Interviewer: The target is the bacterial recombination protein RecR, with this sequence: MPEALKRIIDMIHYLPGIGEKTAAKLAFFLLKANATYVSNFARALADLHEKVRECEVCHGMTDVEHPTCSICSDPRRDDTMICVVEDYLDMLSIDRTGVWRGRYHVLGGVISPIQGTTPDQLHYDSLFARILESPQVSEIILAMNPNIEGEATALYAIGHMPREVKISRLSKGLPHAGSIEYADEITLLSAFRGRG

The starting design is an 85-residue minibinder: GRTIAERFDEASDFFKRVIEELRKNPGLFFSGNEERGEQYVELLLLAKVLGLITKEEIVESLREVMTEEQVERFLEKFRDFFESN

This is the structural model for those sequences.
Amino acid sequence: MPEALKRIIDMIHYLPGIGEKTAAKLAFFLLKANATYVSNFARALADLHEKVRECEVCHGMTDVEHPTCSICSDPRRDDTMICVVEDYLDMLSIDRTGVWRGRYHVLGGVISPIQGTTPDQLHYDSLFARILESPQVSEIILAMNPNIEGEATALYAIGHMPREVKISRLSKGLPHAGSIEYADEITLLSAFRGRG
Amino acid sequence: GRTIAERFDEASDFFKRVIEELRKNPGLFFSGNEERGEQYVELLLLAKVLGLITKEEIVESLREVMTEEQVERFLEKFRDFFESN
């Protein structure tokens, strides 16, 4: 096998959720693809770290030229509600539905003793400062995944909330073992669609 | 409406019930599976971060399933975590 092809297969295989067979198929697709497409793809990959930055308000992703992301800068968004998520992909998944009209806060992960992630490594301090500096914020929706680390991450936010606000828990799927998330799923649909 | 303290208590009930079951039967998490042992350790450390259990209570629980040397290695491994929140 040519060295250059092997290198691309290995780089693709490094990606999470990609098996060796899939990596080889993707590499071979790129080998046979139009040269302009491949050149543009390589340039786009090289630009990621240089042209993408973290939003100063919500810690989602934004263009390097815009320190505040398009959602935080959108005056049509309801600035009384903040949806707190683990990561940016969760933010995108929720926003893609078109039913959420509020704003976001990205913690950047979950509390994980095994992975060595403590609360001070997550964007809790900026969340709490944002809530204090924004008296119009009246509701916080906790959209962490329904697993033990996600629950601990949500509970930490509840226990350290800097003032009284309405707190809701969002379930992104069927309830976890123990079924406590069933009512939260109904609450989620109601909150997102503005039906009371 | 409910206070933040009442919301925290309600939301933590699941977590508290899981901790109570683990304390009653710690061997169930260590018998035949080291991955379950790691899950038990993680649960205790998460509970400590949330203020639901003390370091001393964690050490006591670990002594039921570990030797003193293993407990000492655990405490050293997670030293920064115990002292960082």

How does it sit?

Designer: Structures and binding effects here are all computed, not measured. The binder's third helix lays Glu42, Leu43, Leu45, Leu46, Val49 and Leu50 across a largely hydrophobic target surface that includes Pro113, Ile148, Ala152 and Tyr156. Its first helix covers the target's Ile148, Leu155 and Ile158, and its fifth reaches the target's Pro113 and Thr118.

Interviewer: What happens with leucine 50 to tryptophan?

Designer: Leu50 rests against the target's Ala152, Leu155 and Tyr156. The mutation is predicted to impair binding severely. No reliable pose emerges, probably because the double ring is too large for this spot.

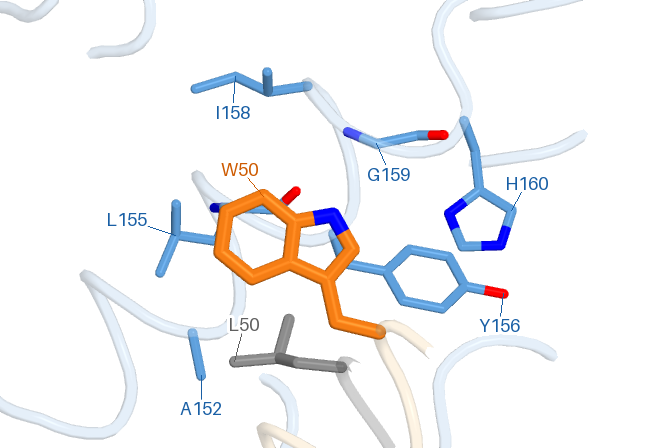
Leucine 50 to tryptophan near the target's Ala152, Leu155 and Tyr156, with the old side chain gray, the new one orange and target residues blue. These views use one predicted model apiece and draw its polar contacts as dashes; the text goes by what most predictions agree on, which may be fewer bonds.

Interviewer: And phenylalanine 78 to valine, in the fifth helix?

Designer: Phe78 only grazes the target's Pro113. This variant is expected to be a much weaker binder. Val78 makes no lasting contact, the binder shifts, and its Phe8 leaves the target's Leu155. The ring may support the binder's own fold.

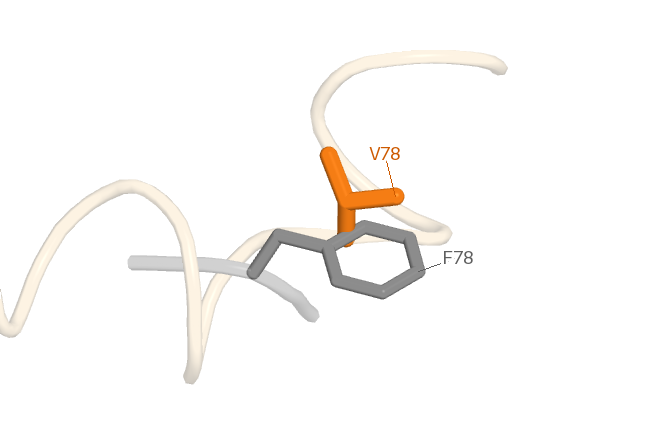
Phenylalanine 78 to valine, with no target residue close enough to draw.

Interviewer: What about phenylalanine 15 to arginine with glutamate 42 to aspartate?

Designer: Phe15 touches the target's Ile148, while Glu42 meets its Pro113, Ile114 and like-charged Glu149. Together they are predicted to impair binding. Arg15 finds no stable partner, and Asp42 loses Pro113 while staying near that negative charge. Either could be responsible.

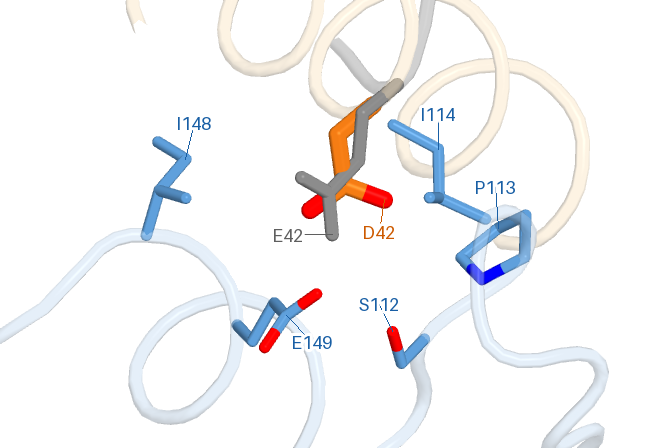
Glutamate 42 to aspartate beside the target's Pro113, Ile114 and Glu149.

Interviewer: Suppose it's glutamate 42 to arginine, with serine 12 to tyrosine?

Designer: That reverses the charge facing the target's Glu149 and enlarges a first-helix residue that brushes its Leu155. Predicted binding is about unchanged. Tyr12 settles against Leu155, and Arg42 forms salt bridges with the target's Glu149 and Glu185 but loses Pro113. Gains and losses may cancel.

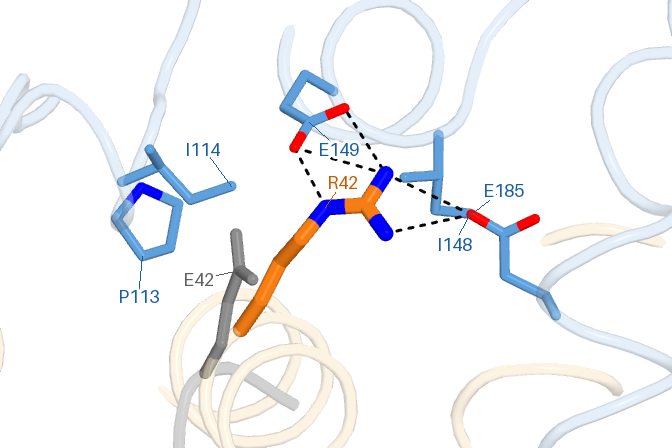
Glutamate 42 to arginine near the target's Glu149 and Glu185.

Interviewer: And serine 12 to tyrosine with leucine 45 to tyrosine?

Designer: Ser12 skims the target's Leu155, and Leu45 sits on its Pro113. A far weaker binder is expected, with no dependable pose. Tyr12 is tolerated in the previous pairing, so suspicion falls on bulk at 45, though this variant doesn't isolate it.

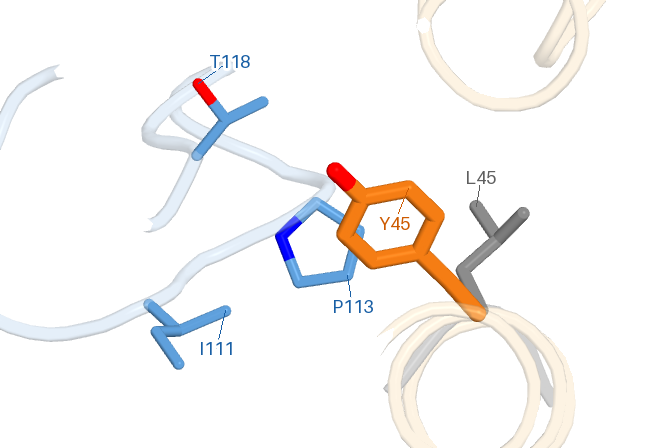
Leucine 45 to tyrosine near the target's Ile111, Pro113 and Thr118.

Interviewer: How does valine 49 to proline fare?

Designer: Val49 nestles among the target's Ile111, Pro119 and Tyr156. Proline is predicted to impair binding greatly, leaving the docking uncertain. It lacks a backbone amide hydrogen and probably distorts the third helix.

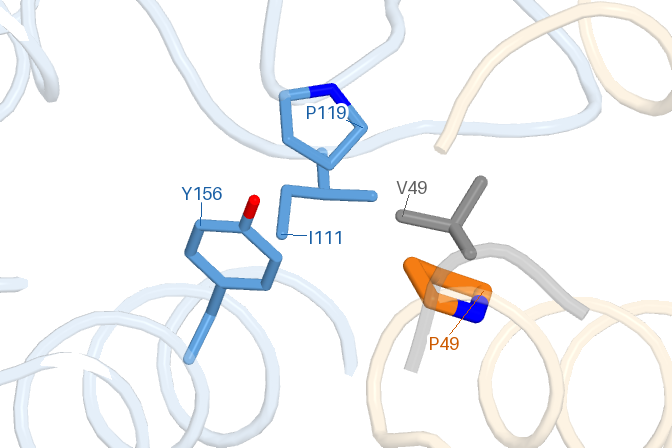
Valine 49 to proline among the target's Ile111, Pro119 and Tyr156.

Interviewer: What about isoleucine 4 to tyrosine?

Designer: Ile4, early in the first helix, leans on the target's Ile158. The variant is expected to bind about as well. The binder moves, and Tyr4 adds the target's Leu142, Ile167 and Arg169, so there seems to be room but little reward for filling it.

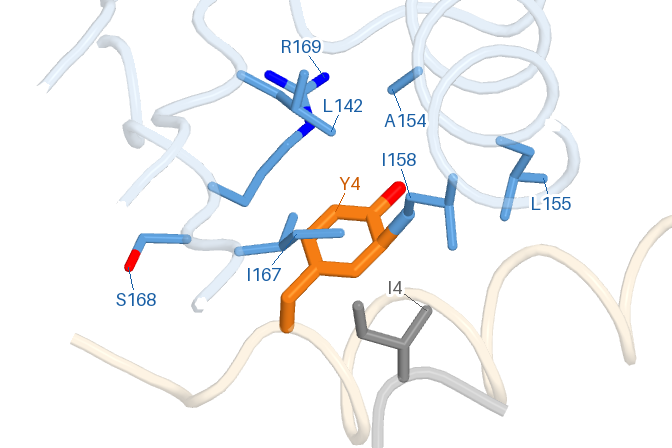
Isoleucine 4 to tyrosine near the target's Leu142, Ile158, Ile167 and Arg169.

Interviewer: And isoleucine 4 to asparagine?

Designer: A small polar group replaces that hydrophobic contact with the target's Ile158. This is predicted to improve binding greatly, and the variant becomes the current lead. Asn4 lies against the target's Met161 and Glu164, hydrogen bonding to the backbone of Arg163 and, through its own backbone, to Glu164. The amide probably suits this loop's exposed polar groups. In the shifted pose, binder Glu42 also hydrogen bonds to the target's Ser112, and binder Phe15 and Val41 reach the target's Ala152 and Ile114, respectively.

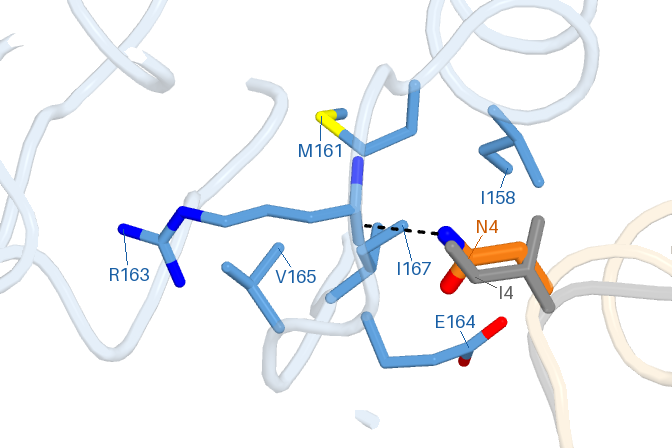
Isoleucine 4 to asparagine beside the target's Met161, Arg163 and Glu164.

Interviewer: What does glycine 27 to serine do?

Designer: Gly27, in the second helix, has no regular target partner. Binding is predicted to hold level. Ser27 also stays clear, and new contacts elsewhere with the target's Leu189 and Phe192 bring no evident benefit.

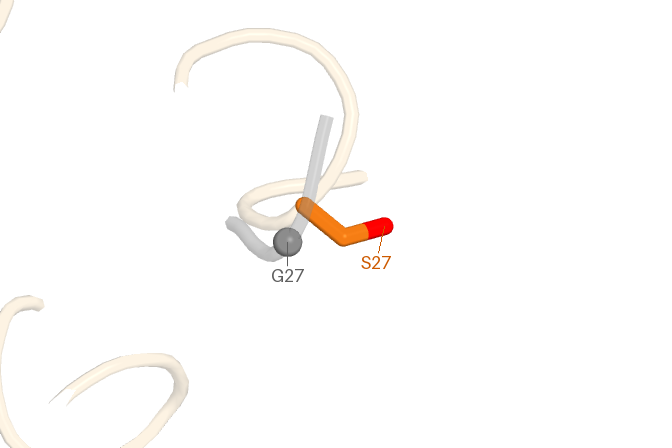
Glycine 27 to serine, with no target residue near enough to show.

Interviewer: And arginine 2 to asparagine with asparagine 4 to isoleucine?

Designer: Arg2 hardly reaches the target's Glu164, while Asn4 hydrogen bonds to that loop. The result is expected to be a weaker binder than the current lead. Asn2 loses touch, and Ile4 meets the target's Ile158, Met161 and Glu164 without hydrogen bonds. That fits a role for the amide at 4, although position 2 may contribute.

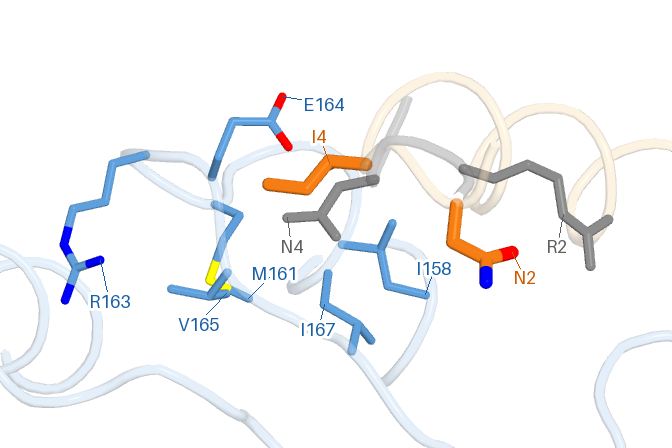
Asparagine 4 to isoleucine and arginine 2 to asparagine near the target's Ile158, Met161 and Glu164.

Interviewer: What about leucine 50 to tyrosine?

Designer: Leu50 still lies against the target's Ala152, Leu155 and Tyr156. Tyrosine is predicted to impair binding sharply. It hydrogen bonds to the backbone of Ala152 and Tyr156, but binder Val49 loses the target's Ile111 and Pro119. As with tryptophan, bulk seems to disrupt the fit.

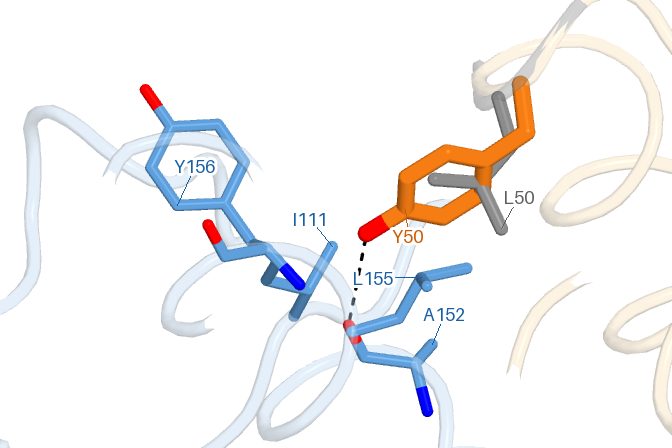
Leucine 50 to tyrosine beside the target's Ala152, Leu155 and Tyr156.

Interviewer: And leucine 45 to phenylalanine?

Designer: Leu45 covers the target's Pro113. Here a weaker binder is expected. Phe45 keeps that contact, but the pose moves, separating binder Val41 and Glu42 from the target's Ile114 and Ser112. The ring probably displaces the helix.

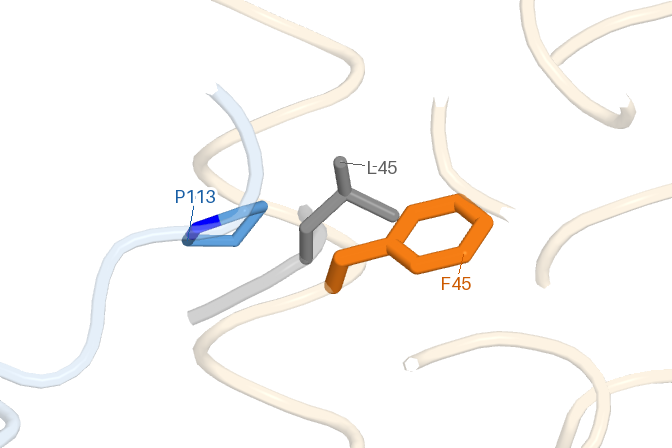
Leucine 45 to phenylalanine against the target's Pro113.

Interviewer: Next door, leucine 46 to phenylalanine?

Designer: Leu46 is surrounded by the target's Ile111, Pro113, Ile148, Glu149 and Ala152. The mutation is predicted to impair binding heavily. Phe46 keeps those partners, but binder Phe15 and Val41 lose contacts and Glu42 loses its bond to the target's Ser112. The pocket appears sized for leucine.

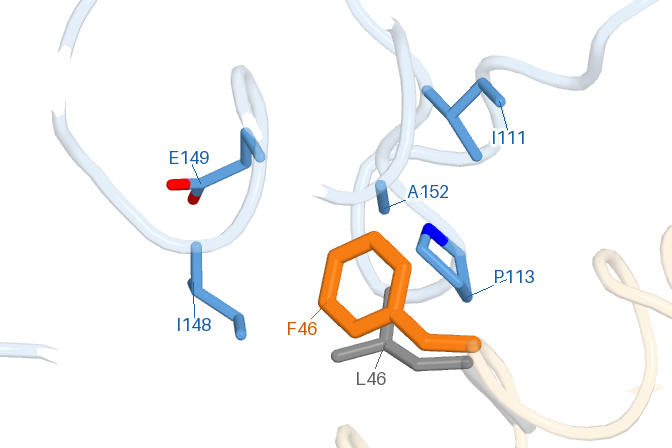
Leucine 46 to phenylalanine among the target's Ile111, Pro113, Ile148, Glu149 and Ala152.

Interviewer: And valine 49 to lysine?

Designer: Valine's partners remain the target's Ile111, Pro119 and Tyr156. With lysine, the design is expected to be a much weaker binder, and no convincing pose forms. Burying a long, charged side chain there is probably costly.

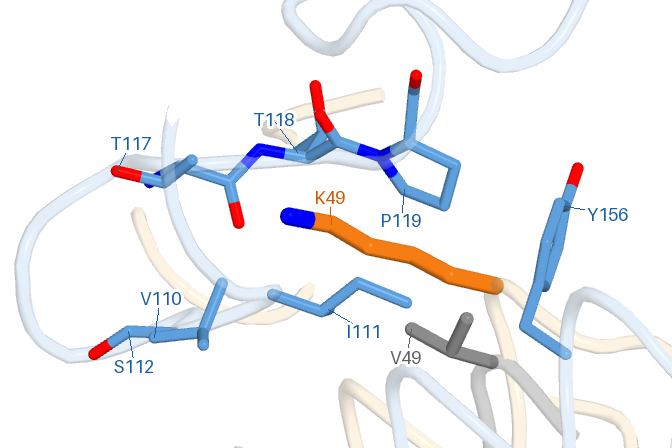
Valine 49 to lysine near the target's Ile111, Pro119 and Tyr156.

Interviewer: What about alanine 11 to glycine with asparagine 85 to glutamine?

Designer: Ala11 contacts the target's Leu155, and the terminal Asn85 just brushes its Thr118 and Pro119. The pair is predicted to improve binding and is carried into the current lead. Gly11 eases off Leu155, while Gln85 settles on Thr118. Extra room or longer reach could help, but neither mutation is tested alone.

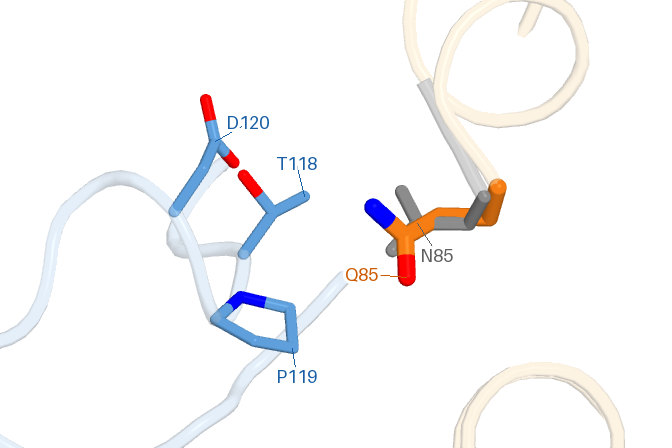
Asparagine 85 to glutamine beside the target's Thr118, Pro119 and Asp120.

Interviewer: And phenylalanine 15 to methionine with glutamine 39 to tryptophan?

Designer: Phe15 now touches the target's Ala152 and Leu155, and Gln39 grazes its Ile148. The expected binding is much the same. Trp39 lies on the target's Ile148, Glu185 and Leu189 and hydrogen bonds to Glu185. Met15 makes looser contact and binder Gln85 loses the target's Thr118, perhaps offsetting that.

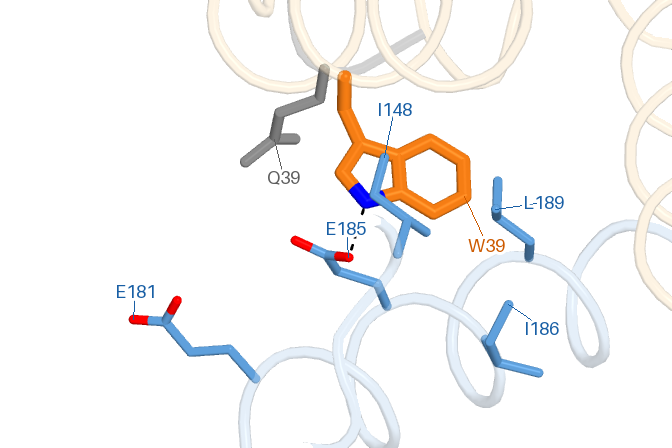
Glutamine 39 to tryptophan near the target's Ile148, Glu185 and Leu189.

Interviewer: How about lysine 24 to arginine with serine 84 to threonine?

Designer: Lys24 has no consistent target contact, and Ser84 skims the target's Thr118. No real change in binding is predicted. Arg24 stays away and Thr84 rests on Thr118, apparently too small a difference to matter.

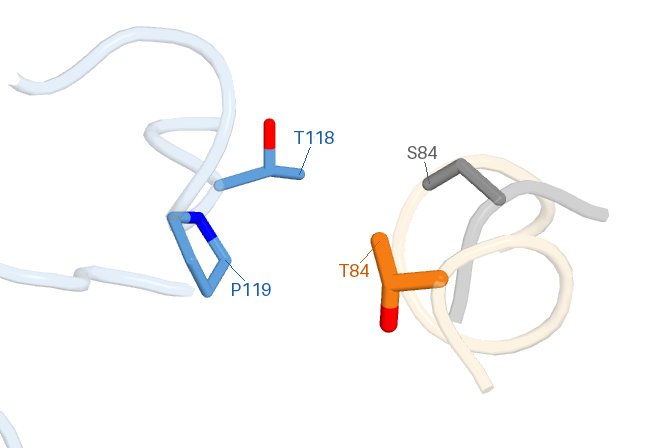
Serine 84 to threonine beside the target's Thr118 and Pro119.

Interviewer: Which design comes out best?

Designer: The one carrying isoleucine 4 to asparagine, alanine 11 to glycine and asparagine 85 to glutamine. It is expected to be a much stronger binder than the start, with a confidently modelled interface: GRTNAERFDEGSDFFKRVIEELRKNPGLFFSGNEERGEQYVELLLLAKVLGLITKEEIVESLREVMTEEQVERFLEKFRDFFESQ

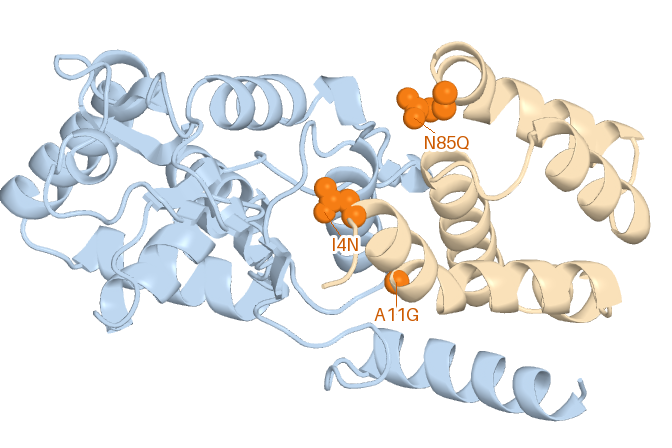
The final complex, with the target pale blue, the binder pale orange and side chains that differ from the start as orange spheres.

Interviewer: So what does this target want from a binder?

Designer: The predictions favor compact aliphatic side chains on the third helix, with leucines at 45, 46 and 50 and valine at 49 fitting the target surface around Pro113, Ala152 and Tyr156. They favor asparagine at 4, hydrogen bonding to the target's Arg163 and Glu164, along with phenylalanine at 78 and the combination of Gly11 and Gln85. They argue against aromatic rings at 45, 46 or 50, and against proline or lysine at 49. Added salt bridges or peripheral contacts don't by themselves ensure better predicted binding.